Substitutions in a minibinder against a WYL domain-containing protein

The target was a WYL domain-containing protein from an Acidobacteriota bacterium.

Target sequence: MRSGARACRDSTMREKFRESRRYSVTMRLEPRLAEDFMSWRAAKLIDRADEWITLQAEFEDEEQACFAIMGMSARAEVIEPASLRERVRAGAAAVMARYGAAT

Starting binder sequence: MSRRERRRRALRRLLRRAQRLVDRLVARGASDDEKLAALLRFLRRQIPPGMEYVIDYYMEEFFDAQDERAARLAA

All the structures described here, and every gain, loss or lack of change in binding, were computed rather than measured.

The first step was D32L, in the binder's second helix, where the aspartate lay against target M13 and K16. Predicted affinity was essentially unchanged, so the starting design remained the parent. The leucine kept both neighbors and also reached target T12, while further along the binder M51 met target W40 and E52 met target F67. The added nonpolar contact may have been offset by the loss of a negative charge near the target's lysine.

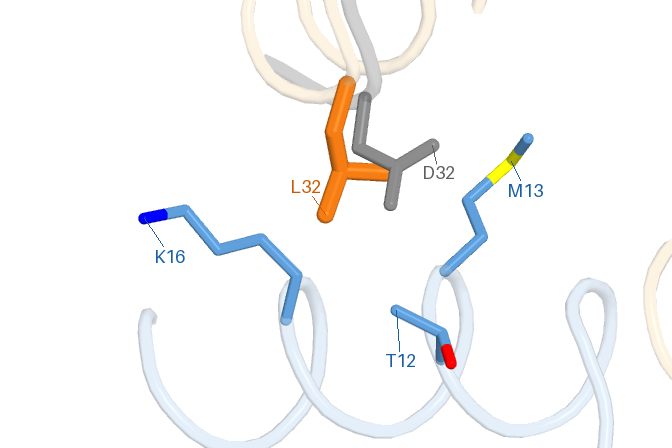
D32L beside target T12, M13 and K16, with the old side chain in gray, the new one in orange and target residues in blue. In every panel, a dashed line is a polar contact in that particular model; some don't hold up in repeat predictions, and the text doesn't count them.

Step two, M51R, changed the loop leading into the binder's third helix, where the methionine had no consistent contact with the target. Computed binding went up, and this variant became the parent. The arginine formed a salt bridge with target D36. Its neighbors benefited too: binder Y53 now rested against D36 and hydrogen-bonded to it, and binder E52 packed against target A68. A long, positive side chain probably helped both by pairing with the carboxylate and by settling the start of the helix onto the target.

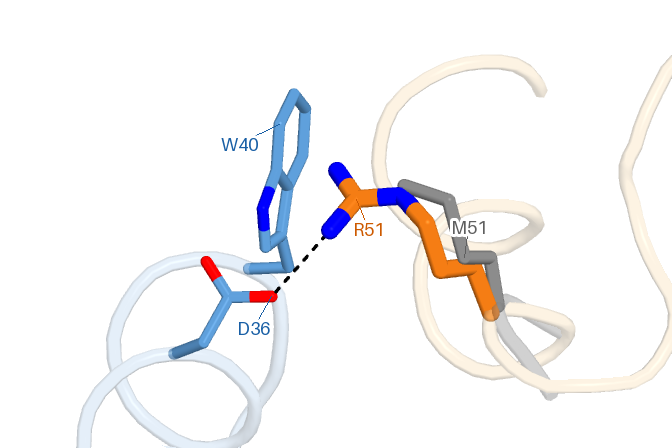
M51R with target D36 and W40.

Next came L40F in the binder's second helix, at a leucine that packed against target F17. The variant ranked worse and was dropped. The phenylalanine still touched F17, and binder D56 gained some contact with target R21, but the salt bridge from binder R44 to target E60 disappeared. The larger, stiffer ring may have been accommodated only by disturbing R44, one helical turn away.

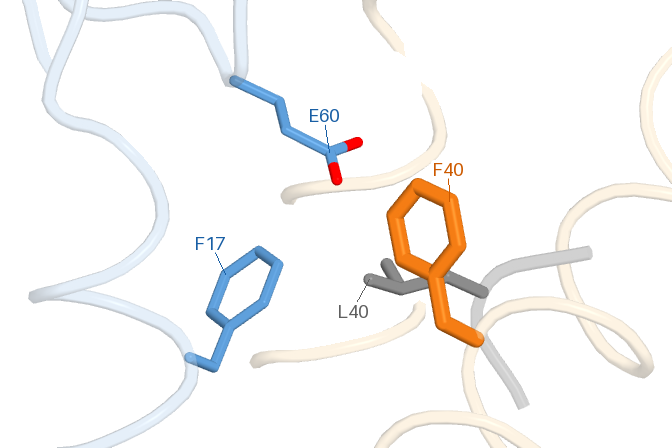
L40F with target F17 and E60.

In step four, R44K replaced that binder arginine, which paired with target E60 but also sat near the like charge of target R21. The substitution was computed to be unfavorable, and the arginine stayed. Lysine preserved the salt bridge and no longer came close to R21, which on paper looked like a good exchange. However, binder E52 lost touch with target A68, and binder Y53 no longer packed on target D36. Charge alone was apparently not enough here, and arginine's reach and broad guanidinium group may have supported a better seating of the binder.

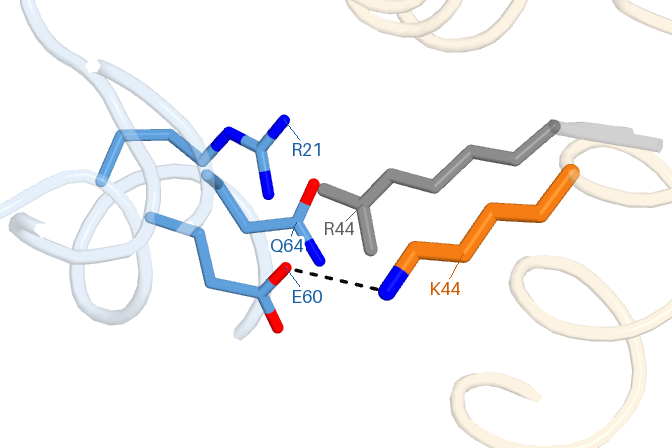
R44K with target R21, E60 and Q64.

Step five was E60N in the binder's third helix, where the glutamate made salt bridges with target R14 and R18. Predicted affinity was higher, and the substitution joined M51R in the parent. The asparagine gave up both bridges and only grazed R14, so the contacts do not explain the gain. One possibility is that binder D64 and D67 already satisfied R14, and that another carboxylate in this acidic stretch cost more in repulsion and lost hydration than it returned.

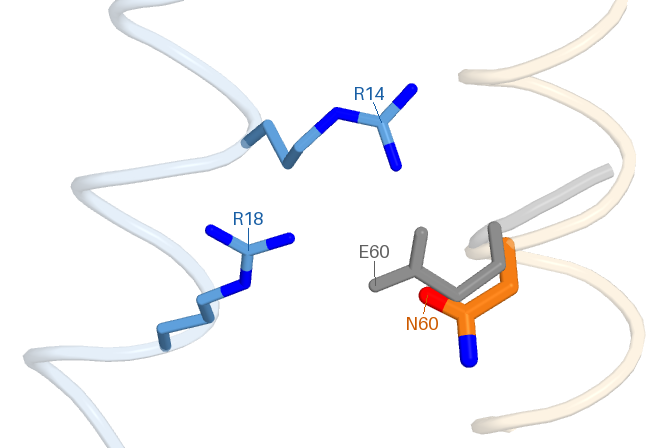
E60N with target R14 and R18.

The adjacent binder position was changed in step six, M59F, where the methionine lay against target F17. Computed binding went down sharply, and the parent was retained. The phenylalanine also contacted F17, and no change in partners accounted for so large a drop. A likely reading is that flexible methionine could mold itself around the target's ring in a space poorly shaped for a second ring.

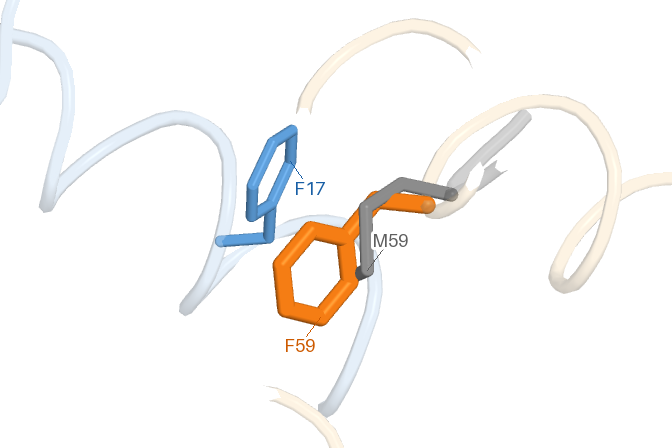
M59F with target F17.

Step seven, Y53F, removed a hydroxyl near the start of the binder's third helix. The tyrosine sat among target L33, D36, F37, W40, R41 and M72 and hydrogen-bonded to D36. The variant ranked worse than the parent and was not kept. Phenylalanine packed against all the same residues but could not make the hydrogen bond. This was a clean comparison, and it suggested that the hydroxyl contributed something beyond the fit of the ring in this largely hydrophobic pocket.

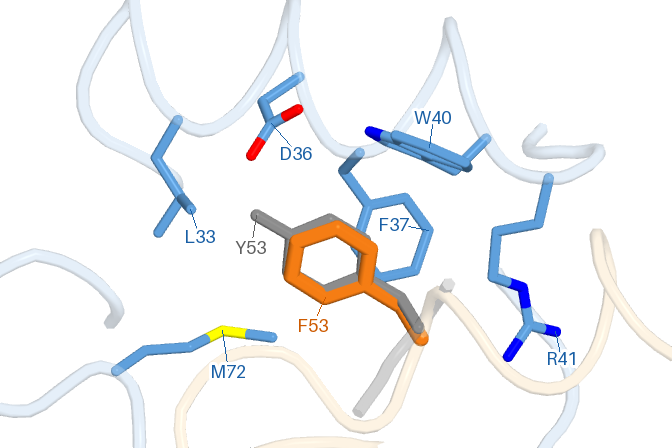
Y53F among target L33, D36, F37, W40, R41 and M72.

With F63Y, step eight added a hydroxyl further along the same binder helix. The phenylalanine packed against target M13, R14 and F17, and the position also had a hydrogen bond to R14 involving the backbone. Predicted affinity was far lower, so F63 remained. Tyrosine held on to M13, R14 and the hydrogen bond but lost F17. In addition, binder D33 no longer packed on target K16, and binder D67 came near the like charge of target D10. The hydroxyl probably had neither room nor a partner here, and pushed the ring away from F17.

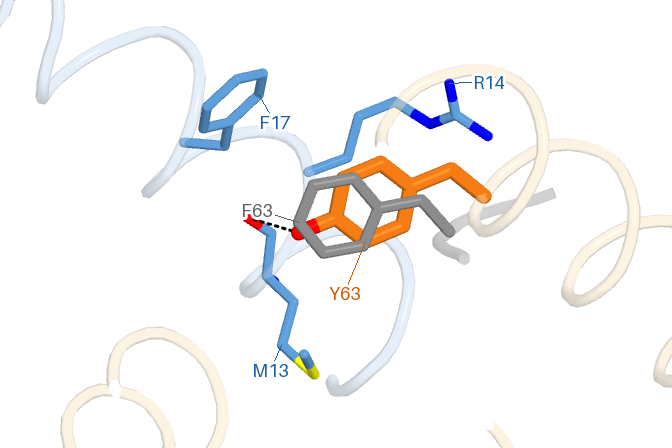
F63Y with target M13, R14 and F17.

Step nine was Y53H, at the binder tyrosine that filled the pocket between target L33 and M72 and bonded to target D36. The substitution was computed to be strongly unfavorable and was discarded. The variant could not be placed on the target with confidence, so no new contacts can be described. Histidine is smaller and more polar than tyrosine, and presumably could neither fill the hydrophobic space nor reach D36 in the same way.

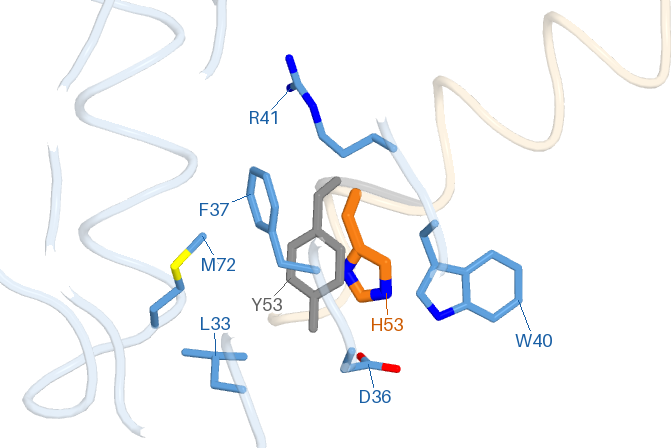
Y53H superposed on the site formed by target L33, D36, F37, W40, R41 and M72.

In step ten, D56N altered an aspartate in the binder's third helix that formed salt bridges with target R21 and R41 and packed against F17 and R41. Computed binding fell steeply, and the parent stood. The asparagine lost those interactions and hydrogen-bonded to the backbone of target E58 instead, and the binder shifted on the target. Binder E52 moved from target A68 to Q64, Y53 slipped off target L33 and D36 and touched A42, and Y57 met target R41. Because the two side chains are almost the same size, the charge was most likely what held the helix in register between the target's arginines.

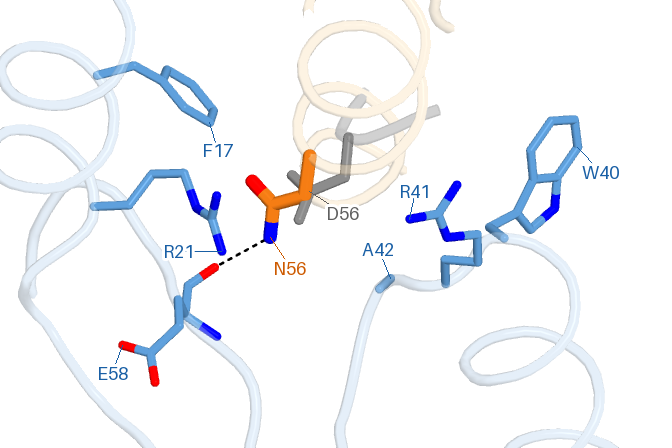
D56N with target F17, R21, W40, R41, A42 and E58.

Step eleven, Q66M, lay later in the binder's third helix, where the glutamine only brushed target M13. Predicted affinity was lower, and the substitution was left out. The methionine found no stable partner on the target, although binder L36 picked up contact with M13. The contacts say little about the decline, but a hydrophobic side chain left facing solvent would be expected to offer no advantage over glutamine.

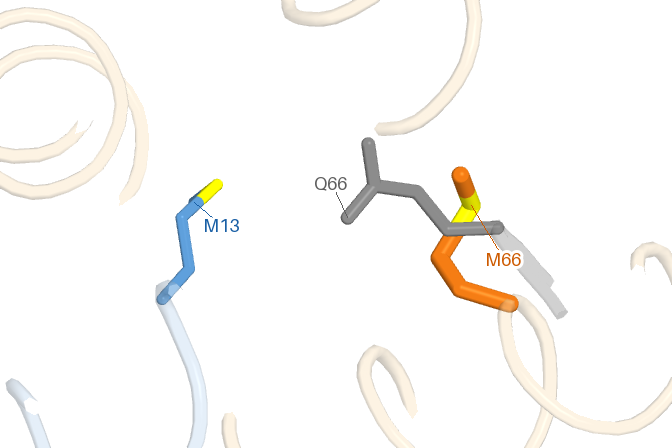
Q66M near target M13.

R51W followed as step twelve. In the parent, this binder loop arginine paired with target D36 and also lay against target W40. The variant ranked far worse, and the arginine was kept. Tryptophan made no lasting contact with the target, and the damage spread: binder Y53 lost its hydrogen bond to D36 and its packing on target L33, and binder E52 left target A68. This largely undid what M51R had brought. Since neither methionine nor tryptophan engaged the target from here, the position seemed to need a positive charge more than hydrophobic bulk.

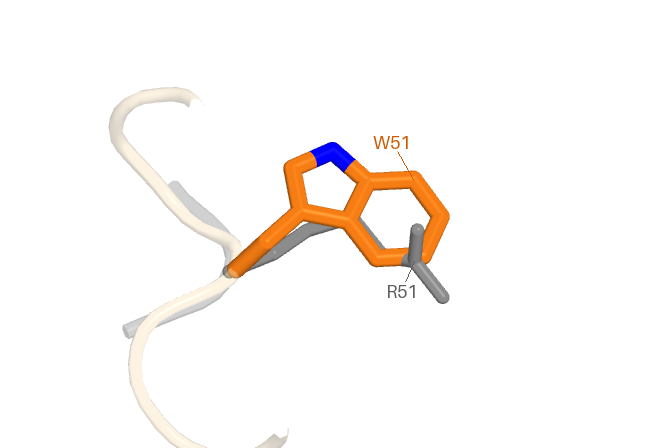
R51W in the binder's loop.

Step thirteen, Y53W, put a larger ring in place of the binder tyrosine that contacted target L33, D36, F37, W40, R41 and M72. Computed binding went down by a wide margin, leaving the parent unchanged. The tryptophan retained F37, R41 and M72 but lost L33, W40 and all contact with D36, while binder E52 gained target F67. The indole probably could not seat itself as the tyrosine had. Taken with phenylalanine and histidine, this pointed to a pocket suited to a six-membered ring with a hydroxyl at its tip.

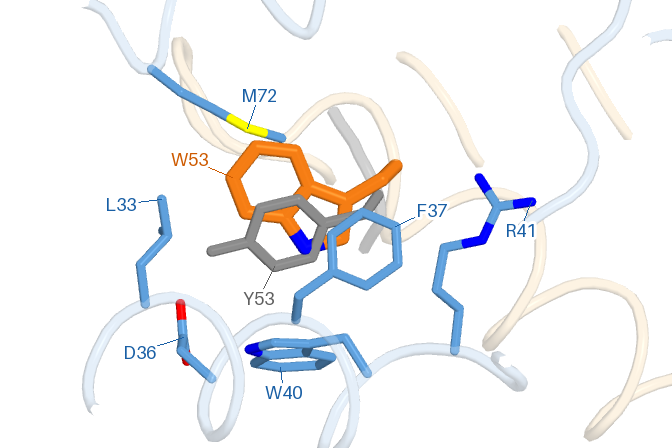
Y53W among target L33, D36, F37, W40, R41 and M72.

Step fourteen was L36S in the binder's second helix, where the leucine packed against target K16 and F17. Predicted affinity was much lower, and the variant was set aside. Serine barely reached target M13 and K16. The binder residues a turn to either side were affected too, with D32 losing K16 and L40 losing F17. The small polar side chain likely left a gap in the hydrophobic contact and loosened this face of the helix.

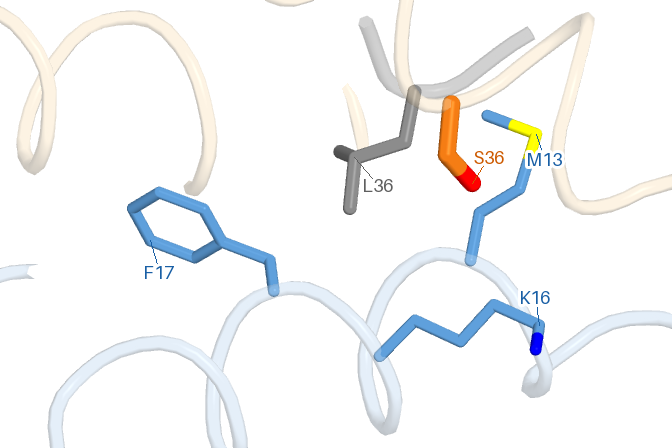
L36S with target M13, K16 and F17.

Step fifteen applied D32L again, now to a parent carrying M51R+E60N, in which the binder's aspartate touched only target K16. The substitution was computed to be favorable and was carried forward. The leucine spread across target S11, T12, M13 and K16, and V22 in the binder's first helix came into contact with M13. Extra nonpolar packing around that methionine was a plausible source of the gain. The same change had been neutral in the starting design, so its value apparently depended on the intervening substitutions, though their separate roles could not be told apart.

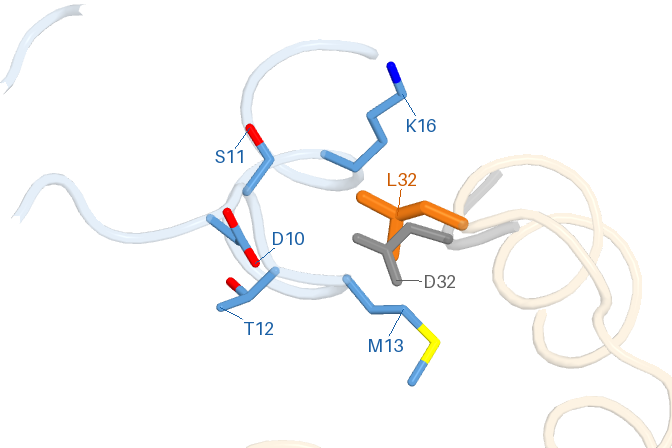
D32L with target D10, S11, T12, M13 and K16.

In step sixteen, N60E restored the starting residue at a binder position where asparagine made only marginal contact with target R14. The variant ranked worse, so the asparagine stayed. The glutamate rebuilt its salt bridges with target R14 and R18, and binder R51 packed on target W40, but binder D56 lost its contact with target F17. This agreed with step five. Those bridges may have come at a cost in hydration or in packing a turn away, although the contacts did not settle the cause.

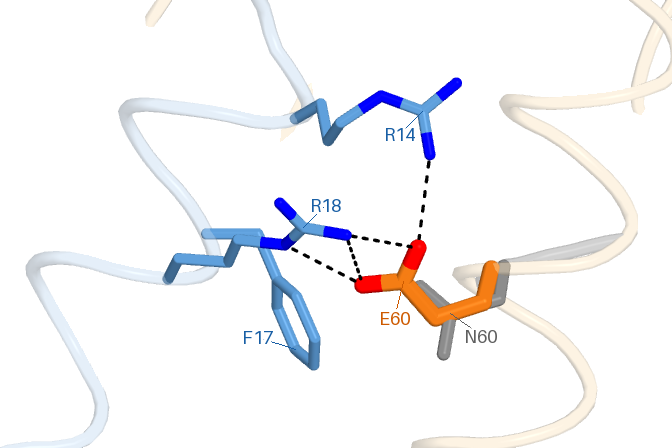
N60E with target R14, F17 and R18.

The best design was the one from step fifteen, carrying D32L+M51R+E60N. It ranked far better than the starting design, and its interface was predicted with confidence.

Final binder sequence: MSRRERRRRALRRLLRRAQRLVDRLVARGASLDEKLAALLRFLRRQIPPGREYVIDYYMNEFFDAQDERAARLAA

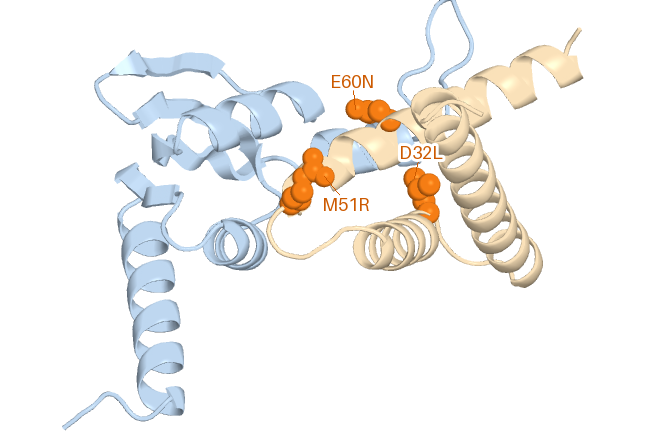
The final complex, with the target in pale blue, the binder in pale orange and the side chains that differ from the start as orange spheres.

For this target, the predictions favored a binder that covered two hydrophobic patches and met the charges beside them. At the pocket formed by target L33, F37, W40 and M72, they favored tyrosine at binder position 53, with its hydroxyl on target D36 and an arginine at binder position 51 pairing with the same carboxylate. Around target M13 and F17, they favored closely fitted nonpolar side chains: leucine at binder positions 36 and 40, methionine at 59, phenylalanine at 63 and, once the other changes were present, leucine at 32. They also favored aspartate at binder position 56, between target R21 and R41, and arginine at 44, opposite target E60.

The predictions argued against the other rings tried at binder position 53, aromatic bulk at 40, 51 or 59, a hydroxyl on the ring at 63, a small polar residue at 36 and methionine at the peripheral position 66. Charges had to be judged one at a time: neutralizing binder D56 sharply lowered predicted affinity, whereas neutral asparagine at binder position 60 was preferred to a glutamate that formed salt bridges.